# Side-chain replacements in a minibinder against BcsD

A glutamate, set where a helix gives way to a pair of glycines, is the most distinctive residue of the site studied here. The target was the cellulose biosynthesis protein BcsD from Salinicola lusitanus, and the binder was a 63-residue miniprotein. All structures and outcomes were computed rather than measured, so each statement about binding is a prediction drawn from a modeled interface.

Target sequence: MKSIDEHDRLSLDYFTRRHCSRQWRTFLKVLASEMQSSAGKEESARFMRHVGRHLASEYPLDAPATLGDLEAQINARLDSMDWGWCTLNASDDHLAIEHVAYPVAVDTVEDPVAGEAWTRTISALLEGLYKHWLDGEGGDAPIAYRHGEPGRYLAFRYGGS

Starting binder: MRLSLLERIAVLQRHFAARGNREAVREYPLRPEGMTPEQRREFAEAYAEYADGDDPADYPLLR

Structure prediction before any mutation:
Amino acid sequence: MKSIDEHDRLSLDYFTRRHCSRQWRTFLKVLASEMQSSAGKEESARFMRHVGRHLASEYPLDAPATLGDLEAQINARLDSMDWGWCTLNASDDHLAIEHVAYPVAVDTVEDPVAGEAWTRTISALLEGLYKHWLDGEGGDAPIAYRHGEPGRYLAFRYGGS
Amino acid sequence: MRLSLLERIAVLQRHFAARGNREAVREYPLRPEGMTPEQRREFAEAYAEYADGDDPADYPLLR
Repeated sequence: MKSIDEHDRLSLDYFTRRHCSRQWRTFLKVLASEMQSSAGKEESARFMRHVGRHLASEYPLDAPATLGDLEAQINARLDSMDWGWCTLNASDDHLAIEHVAYPVAVDTVEDPVAGEAWTRTISALLEGLYKHWLDGEGGDAPIAYRHGEPGRYLAFRYGGS
Repeated sequence: MRLSLLERIAVLQRHFAARGNREAVREYPLRPEGMTPEQRREFAEAYAEYADGDDPADYPLLR
């Protein structure tokens, strides 16, 4: 019999993997793979960061007053897109961003190669998205995807080394 | 000298951590325009502690 923690994990896995509309899921999977095979990983990431910056411009923030308000406003925009939510954690030299329940175009367990290509694609897009929002609040700092659990969350660092 | 978003957060993070109140950072005004006169003085004190008490080279956000 599975433990309560395992049942919660399996439930989260199920919903996270369904957080991308069937109408677009296969299209996005194929698009991510074709961009990387045609232009390579670095060029594809650069392009997707550009797309993310422009996507953020369609969802402008409204002069957040505090770090808590900034997080709440970002989460309101993500919620309107059905793109999950984030947490922002201040550190001495950077802002740590954890993004949960991001869109999953391909099941990494069933297709690890396509799953890694999708992770590279969506993480680059999210880098551009967060960088645009945070630069707009006066950050003007580099962003990088740091780590994640495919299908569950992605962690980024804004600022620092 | 004008501080970036991350520099402001770093100043506040260190100030409130030293006073056992890290949670205050989340609700502190990010913009000078949103600060009360008391908060402007508090931030000025926080910045003075930050700059005087540490090597600026260890805080790349303040370059």

In the starting model, the binder's first helix placed L5 against the target's E137, G138 and G139, L6 against H94 and Y158, and Q13 against S91. On the second helix, R26 formed backbone hydrogen bonds along the target's T66 to G68 and a salt bridge with E71. In the following loop, L30 lay along the target's A65 and T66, and R31 paired with E137. Each candidate was built from, and compared with, the best design so far, called the baseline.

## 1. Position 31

With R to L at position 31 introduced, the predicted affinity of the binder for the target fell sharply. The arginine had rested against the target's A63 and formed a salt bridge with E137, whereas the leucine candidate could not be placed reliably. Leucine cannot pair with a carboxylate, which probably explained the loss.

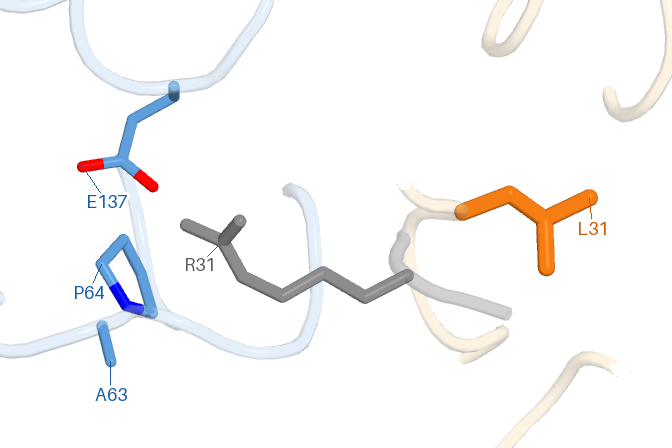
R to L at position 31 near the target's A63, P64 and E137, with the old side chain gray, the new one orange and target residues blue. Each close-up shows one of several predicted models, with close polar atoms joined by dashes; the discussion ignores those that don't recur across predictions.

## 2. Positions 5 and 27

With L to G at position 5 and E to Q at position 27, modeled binding weakened greatly. L5 had covered the target's E137 to G139 and hydrogen-bonded to the G138 backbone; glycine only grazed E137. The binder shifted, and its S4 took up contact with G138. Position 27, on the second helix, remained marginal to the interface. Lost leucine packing was a plausible cause, but the two replacements were not separated.

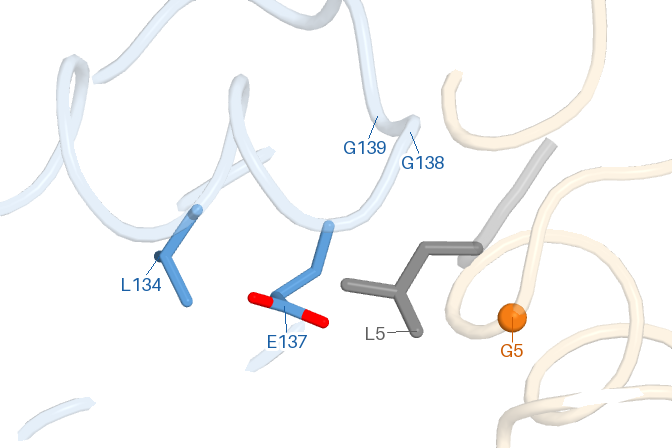
L to G at position 5, with the target's L134, E137, G138 and G139.

## 3. Position 27

Replacing E with Y at position 27 was predicted to be strongly unfavorable. The glutamate had only brushed the target's T66 and G68, yet with tyrosine no dependable binding arrangement emerged. Such light contacts did not explain so large an effect.

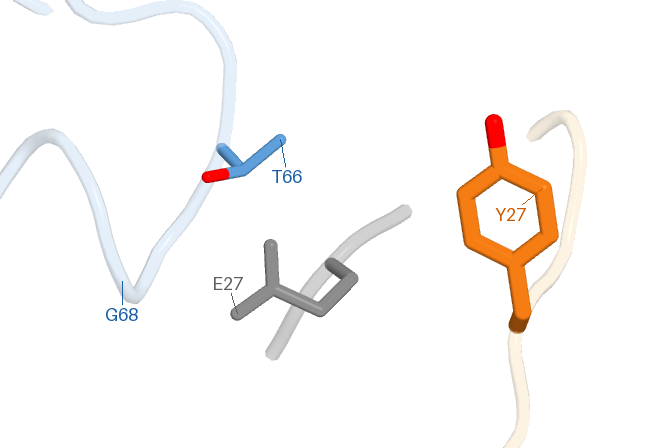
E to Y at position 27, overlaid on the baseline pose, with the target's T66 and G68.

## 4. Position 29

With P to L at position 29 introduced, computed affinity dropped steeply. This loop proline had made only glancing contact with the target's A65 and T66, but the leucine candidate lacked a credible pose. Proline restricts the backbone and may have held the neighboring L30 and R31 in position.

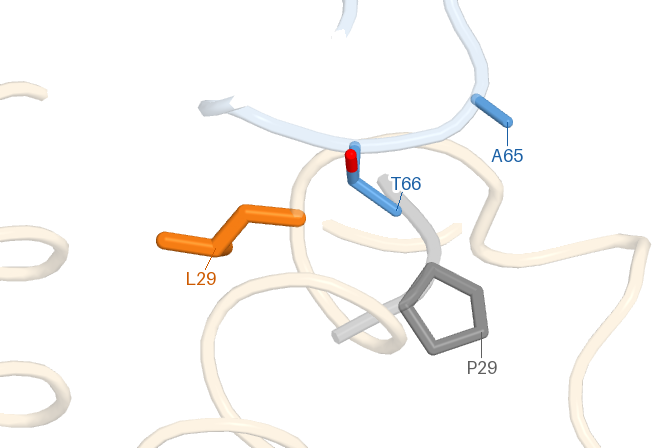
P to L at position 29, overlaid on the baseline pose, with the target's A65 and T66.

## 5. Position 10

With A to R at position 10, predicted binding weakened. The alanine, on the first helix, had just reached the target's D92. Arginine lay against both D92 and D93 without forming a salt bridge, while the binder's L5 lost contact with G139. The long side chain may have been awkward to accommodate, despite its complementary charge.

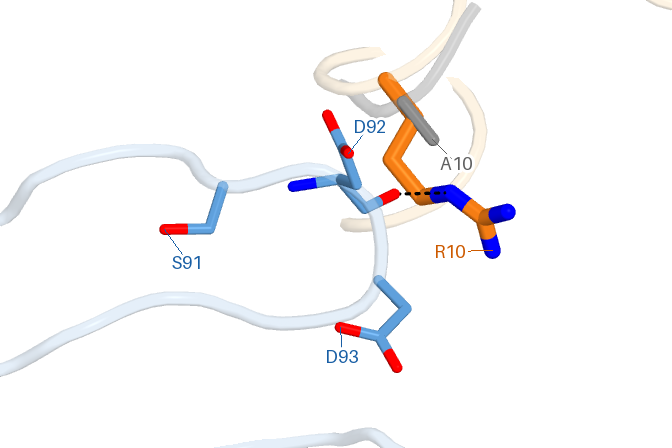
A to R at position 10, with the target's S91, D92 and D93.

## 6. Position 27

The replacement of E with V at position 27 proved highly unfavorable in the model. Light contact with the target's T66 and G68 again gave way to an uncertain pose. Since tyrosine and valine differ so much in size, the glutamate's charge or its support of the helix may have mattered more than bulk.

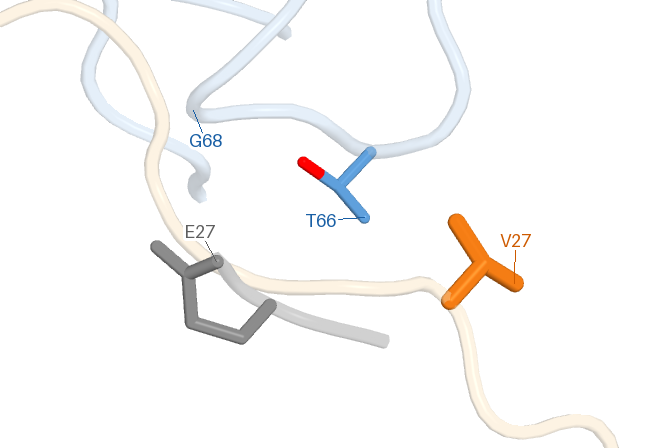
E to V at position 27, overlaid on the baseline pose, with the target's T66 and G68.

## 7. Position 45

With E to R at position 45 introduced, predicted affinity rose, and the candidate became the baseline. Neither residue, on the third helix, made persistent contact with the target, so the contacts offered no explanation. The charge reversal might have acted at a distance on this acidic site, or through the binder's own fold.

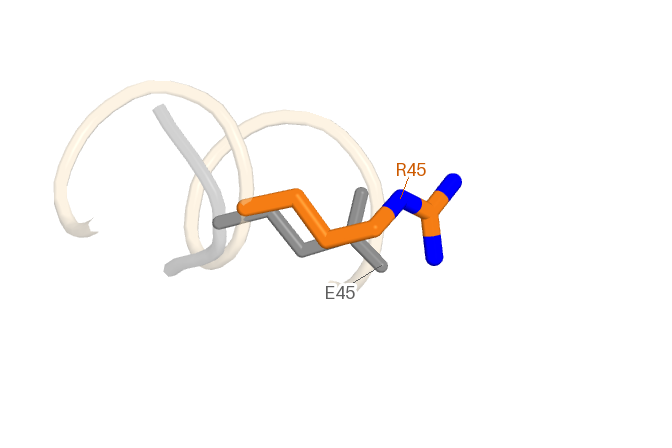
E to R at position 45, with no target residue close enough to be drawn.

## 8. Positions 31 and 61

With R to L at position 31 and L to N at position 61, computed binding weakened severely. The salt bridge to the target's E137 was forfeited, and the complex could not be modeled with confidence. L61, in a loop near the binder's end, had made no lasting target contact. Leucine at position 31 had done similar harm alone and was the likely cause.

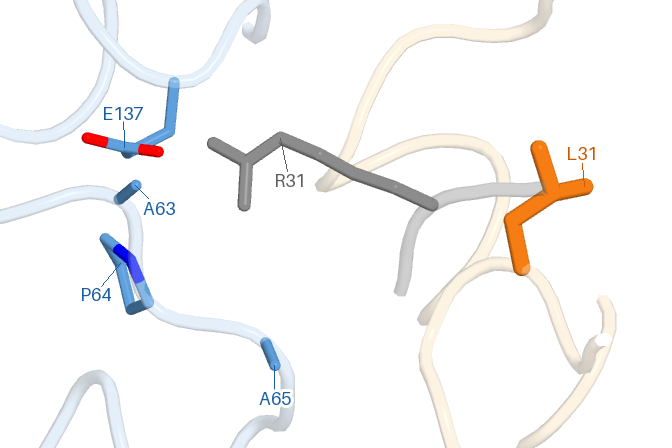
R to L at position 31, with the target's A63, P64, A65 and E137.

## 9. Positions 26 and 28

Together, R to H at position 26 and Y to S at position 28 were predicted to be very unfavorable. R26 had bonded along the target's T66 to G68 and paired with E71, while Y28, in the loop, had skimmed A65 to L67. The candidate found no reliable pose. Histidine is shorter and mostly neutral, so it probably could not sustain the salt bridge, although the serine may have contributed too.

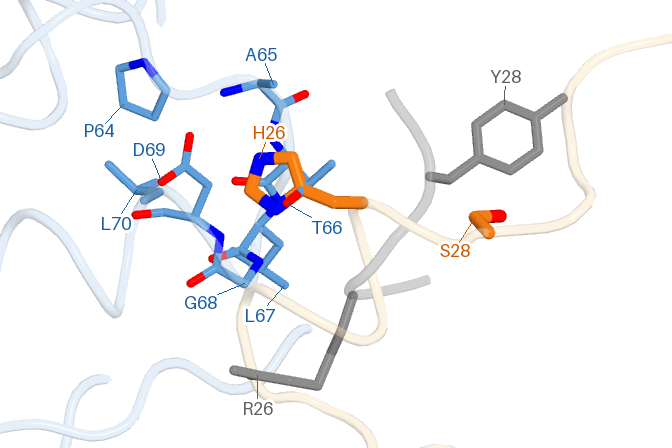
R to H at position 26 and Y to S at position 28, overlaid on the baseline pose, with the target's P64 to L70.

## 10. Position 29

With P to Q at position 29 introduced, modeled affinity fell substantially. Glutamine grazed the target's A65 and T66 just as proline had, but the binder moved: L5 left G138 and G139, and L30 lost its packing against A65. Taken with the leucine result, this suggested that proline served to shape the loop.

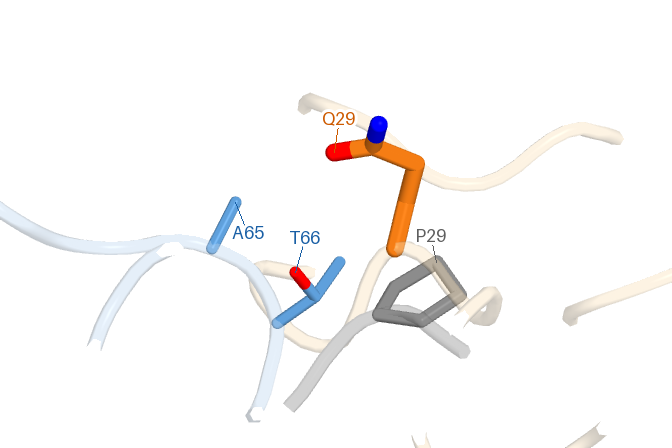
P to Q at position 29, with the target's A65 and T66.

## 11. Position 31

With R to I at position 31, predicted binding weakened markedly. Contact with the target's A63 and the salt bridge to E137 were reduced to a faint touch on A65. A second hydrophobic residue had thus fared poorly here, supporting a need for arginine's charge and reach.

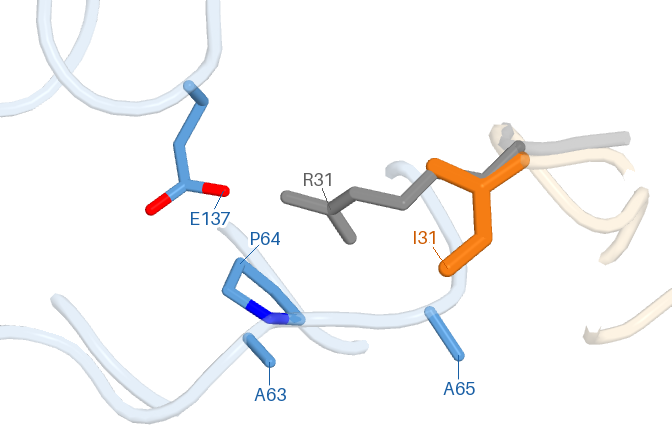
R to I at position 31, with the target's A63, P64, A65 and E137.

## 12. Positions 5 and 10

Combining L to K at position 5 with A to R at position 10 was computed to be unfavorable. In a shifted pose, lysine traded the leucine's packing for a hydrogen bond to the target's P64 backbone and a salt bridge with E137. The binder's R31 lost its own bridge to E137, suggesting competition. R10 only brushed the target's D92 and D93; because it had already been detrimental alone, the lysine's share was unclear.

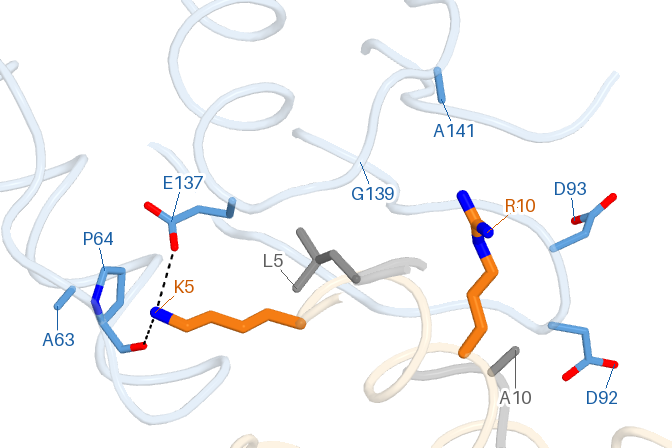
L to K at position 5 and A to R at position 10, with target residues including P64, D92, D93 and E137.

## 13. Position 13

With Q to Y at position 13 introduced, expected affinity rose, and the replacement was carried forward. In the baseline, this first-helix glutamine had met only the target's A90, whereas tyrosine spanned A90, S91 and D92. The binder's A10 and R14 also settled against D92, with R14 forming a salt bridge. The broad ring probably covered these small residues better and helped seat the helix.

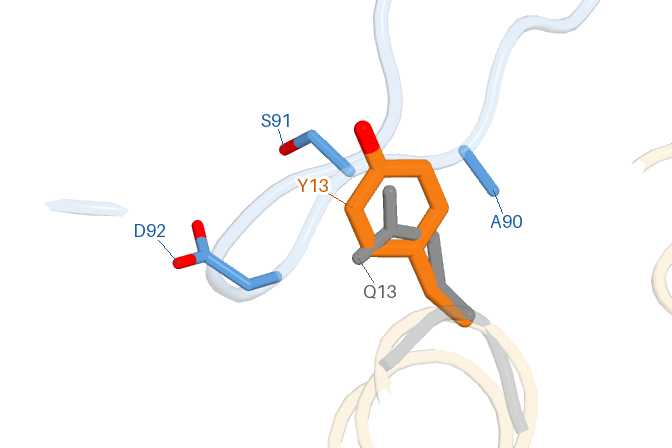
Q to Y at position 13, with the target's A90, S91 and D92.

## 14. Position 28

With Y to I at position 28, modeled binding weakened considerably. Tyrosine had lightly touched the target's A65 and T66. Isoleucine gained a backbone hydrogen bond with L67, and the binder's R26 and L30 added packing nearby, so the contacts did not account for the decline. The ring may have supported the binder's own structure.

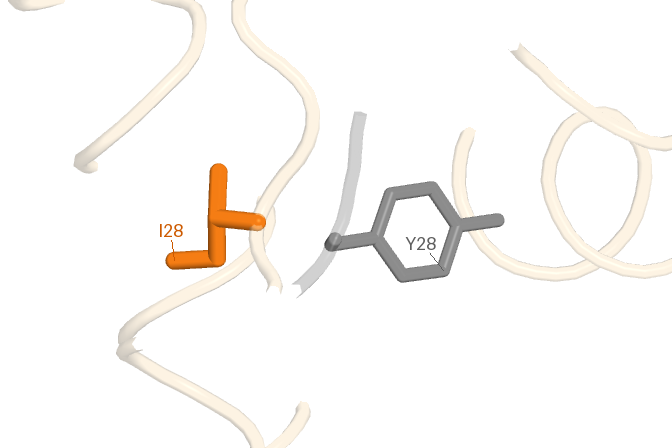
Y to I at position 28, with no target residue close enough to be drawn.

## 15. Positions 10 and 28

The pairing of A to V at position 10 with Y to I at position 28 was strongly unfavorable by prediction. Valine extended alanine's contact from the target's D92 to D93, and the binder's R14 exchanged its D92 salt bridge for a hydrogen bond to that residue's backbone. I28, like the tyrosine, merely skimmed the target's A65 and T66. Isoleucine had caused a large decline alone, so little could be inferred about valine.

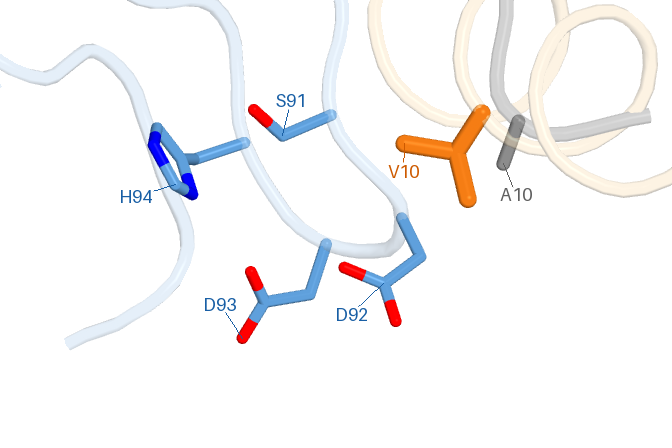
A to V at position 10, with the target's S91 to H94.

## 16. Positions 10 and 15

With A to V at position 10 and H to Y at position 15 introduced, predicted affinity rose, and both entered the baseline. Valine again reached the target's D92 and D93, and R14 again switched from the salt bridge to the D92 backbone. The binder's R26 gained packing against G68 but lost its bond to T66, and L5 left G139. Position 15, on the first helix, had no consistent target contact before or after. Compact packing by valine was a reasonable explanation, but neither replacement was tested alone.

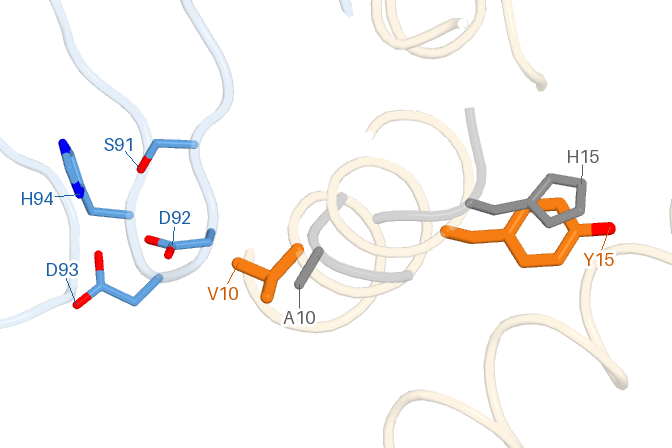
A to V at position 10 and H to Y at position 15, with the target's S91 to H94.

## 17. Positions 10 and 13

With V to A at position 10 and Y to R at position 13, computed binding weakened. Alanine retained only slight contact with the target's D92. Arginine kept the packing against A90 and S91, adding a hydrogen bond to the A90 backbone and a salt bridge with D92, but the binder's R14 lost its hold on D92. The new polar contacts apparently did not repay these losses, though the two replacements could not be judged separately.

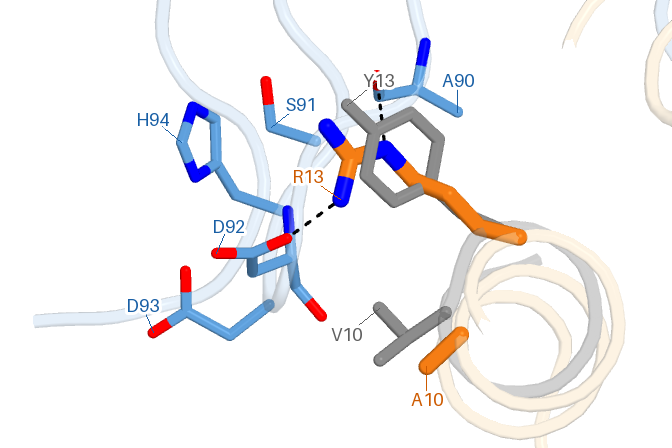
V to A at position 10 and Y to R at position 13, with the target's A90 to H94.

## The final design and what the target favors

Candidate 16 was the best overall, with a confidently modeled interface and predicted binding far better than at the start. It carried A to V at position 10, Q to Y at position 13, H to Y at position 15 and E to R at position 45.

Final binder: MRLSLLERIVVLYRYFAARGNREAVREYPLRPEGMTPEQRREFARAYAEYADGDDPADYPLLR

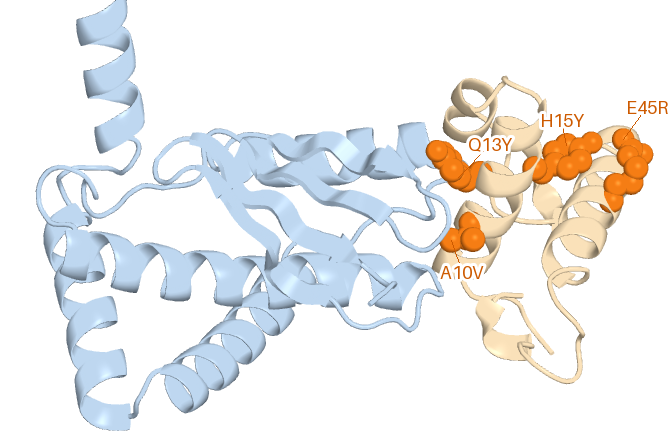
The final complex, with the target pale blue, the binder pale orange and side chains that differ from the start as orange spheres.

Along the binder's first helix, the predictions favored hydrophobic and aromatic packing: L5 against the target's E137 and G138, L6 against H94 and Y158, I9 against A90, and Y13 across A90 to D92. Beside them, a compact residue such as V10 met the target's D92 and D93, and R14 bonded to the D92 backbone. Across the site, the models favored arginine at binder positions 31 and, less certainly, 26, paired with the target's E137 and E71 respectively, while the backbones of R26 and L30 bonded to the target's L67, G68 and A65.

The predictions also favored retaining the binder's E27, Y28 and P29 despite their light contacts, and arginine at position 45 away from the interface. They disfavored aliphatic residues at position 31 and arginine at position 10. Candidates with glycine or lysine at position 5, or arginine at position 13, also scored below their baselines, though always with a second replacement. A nearby acidic residue was therefore not, in these models, sufficient reason to add a positive charge.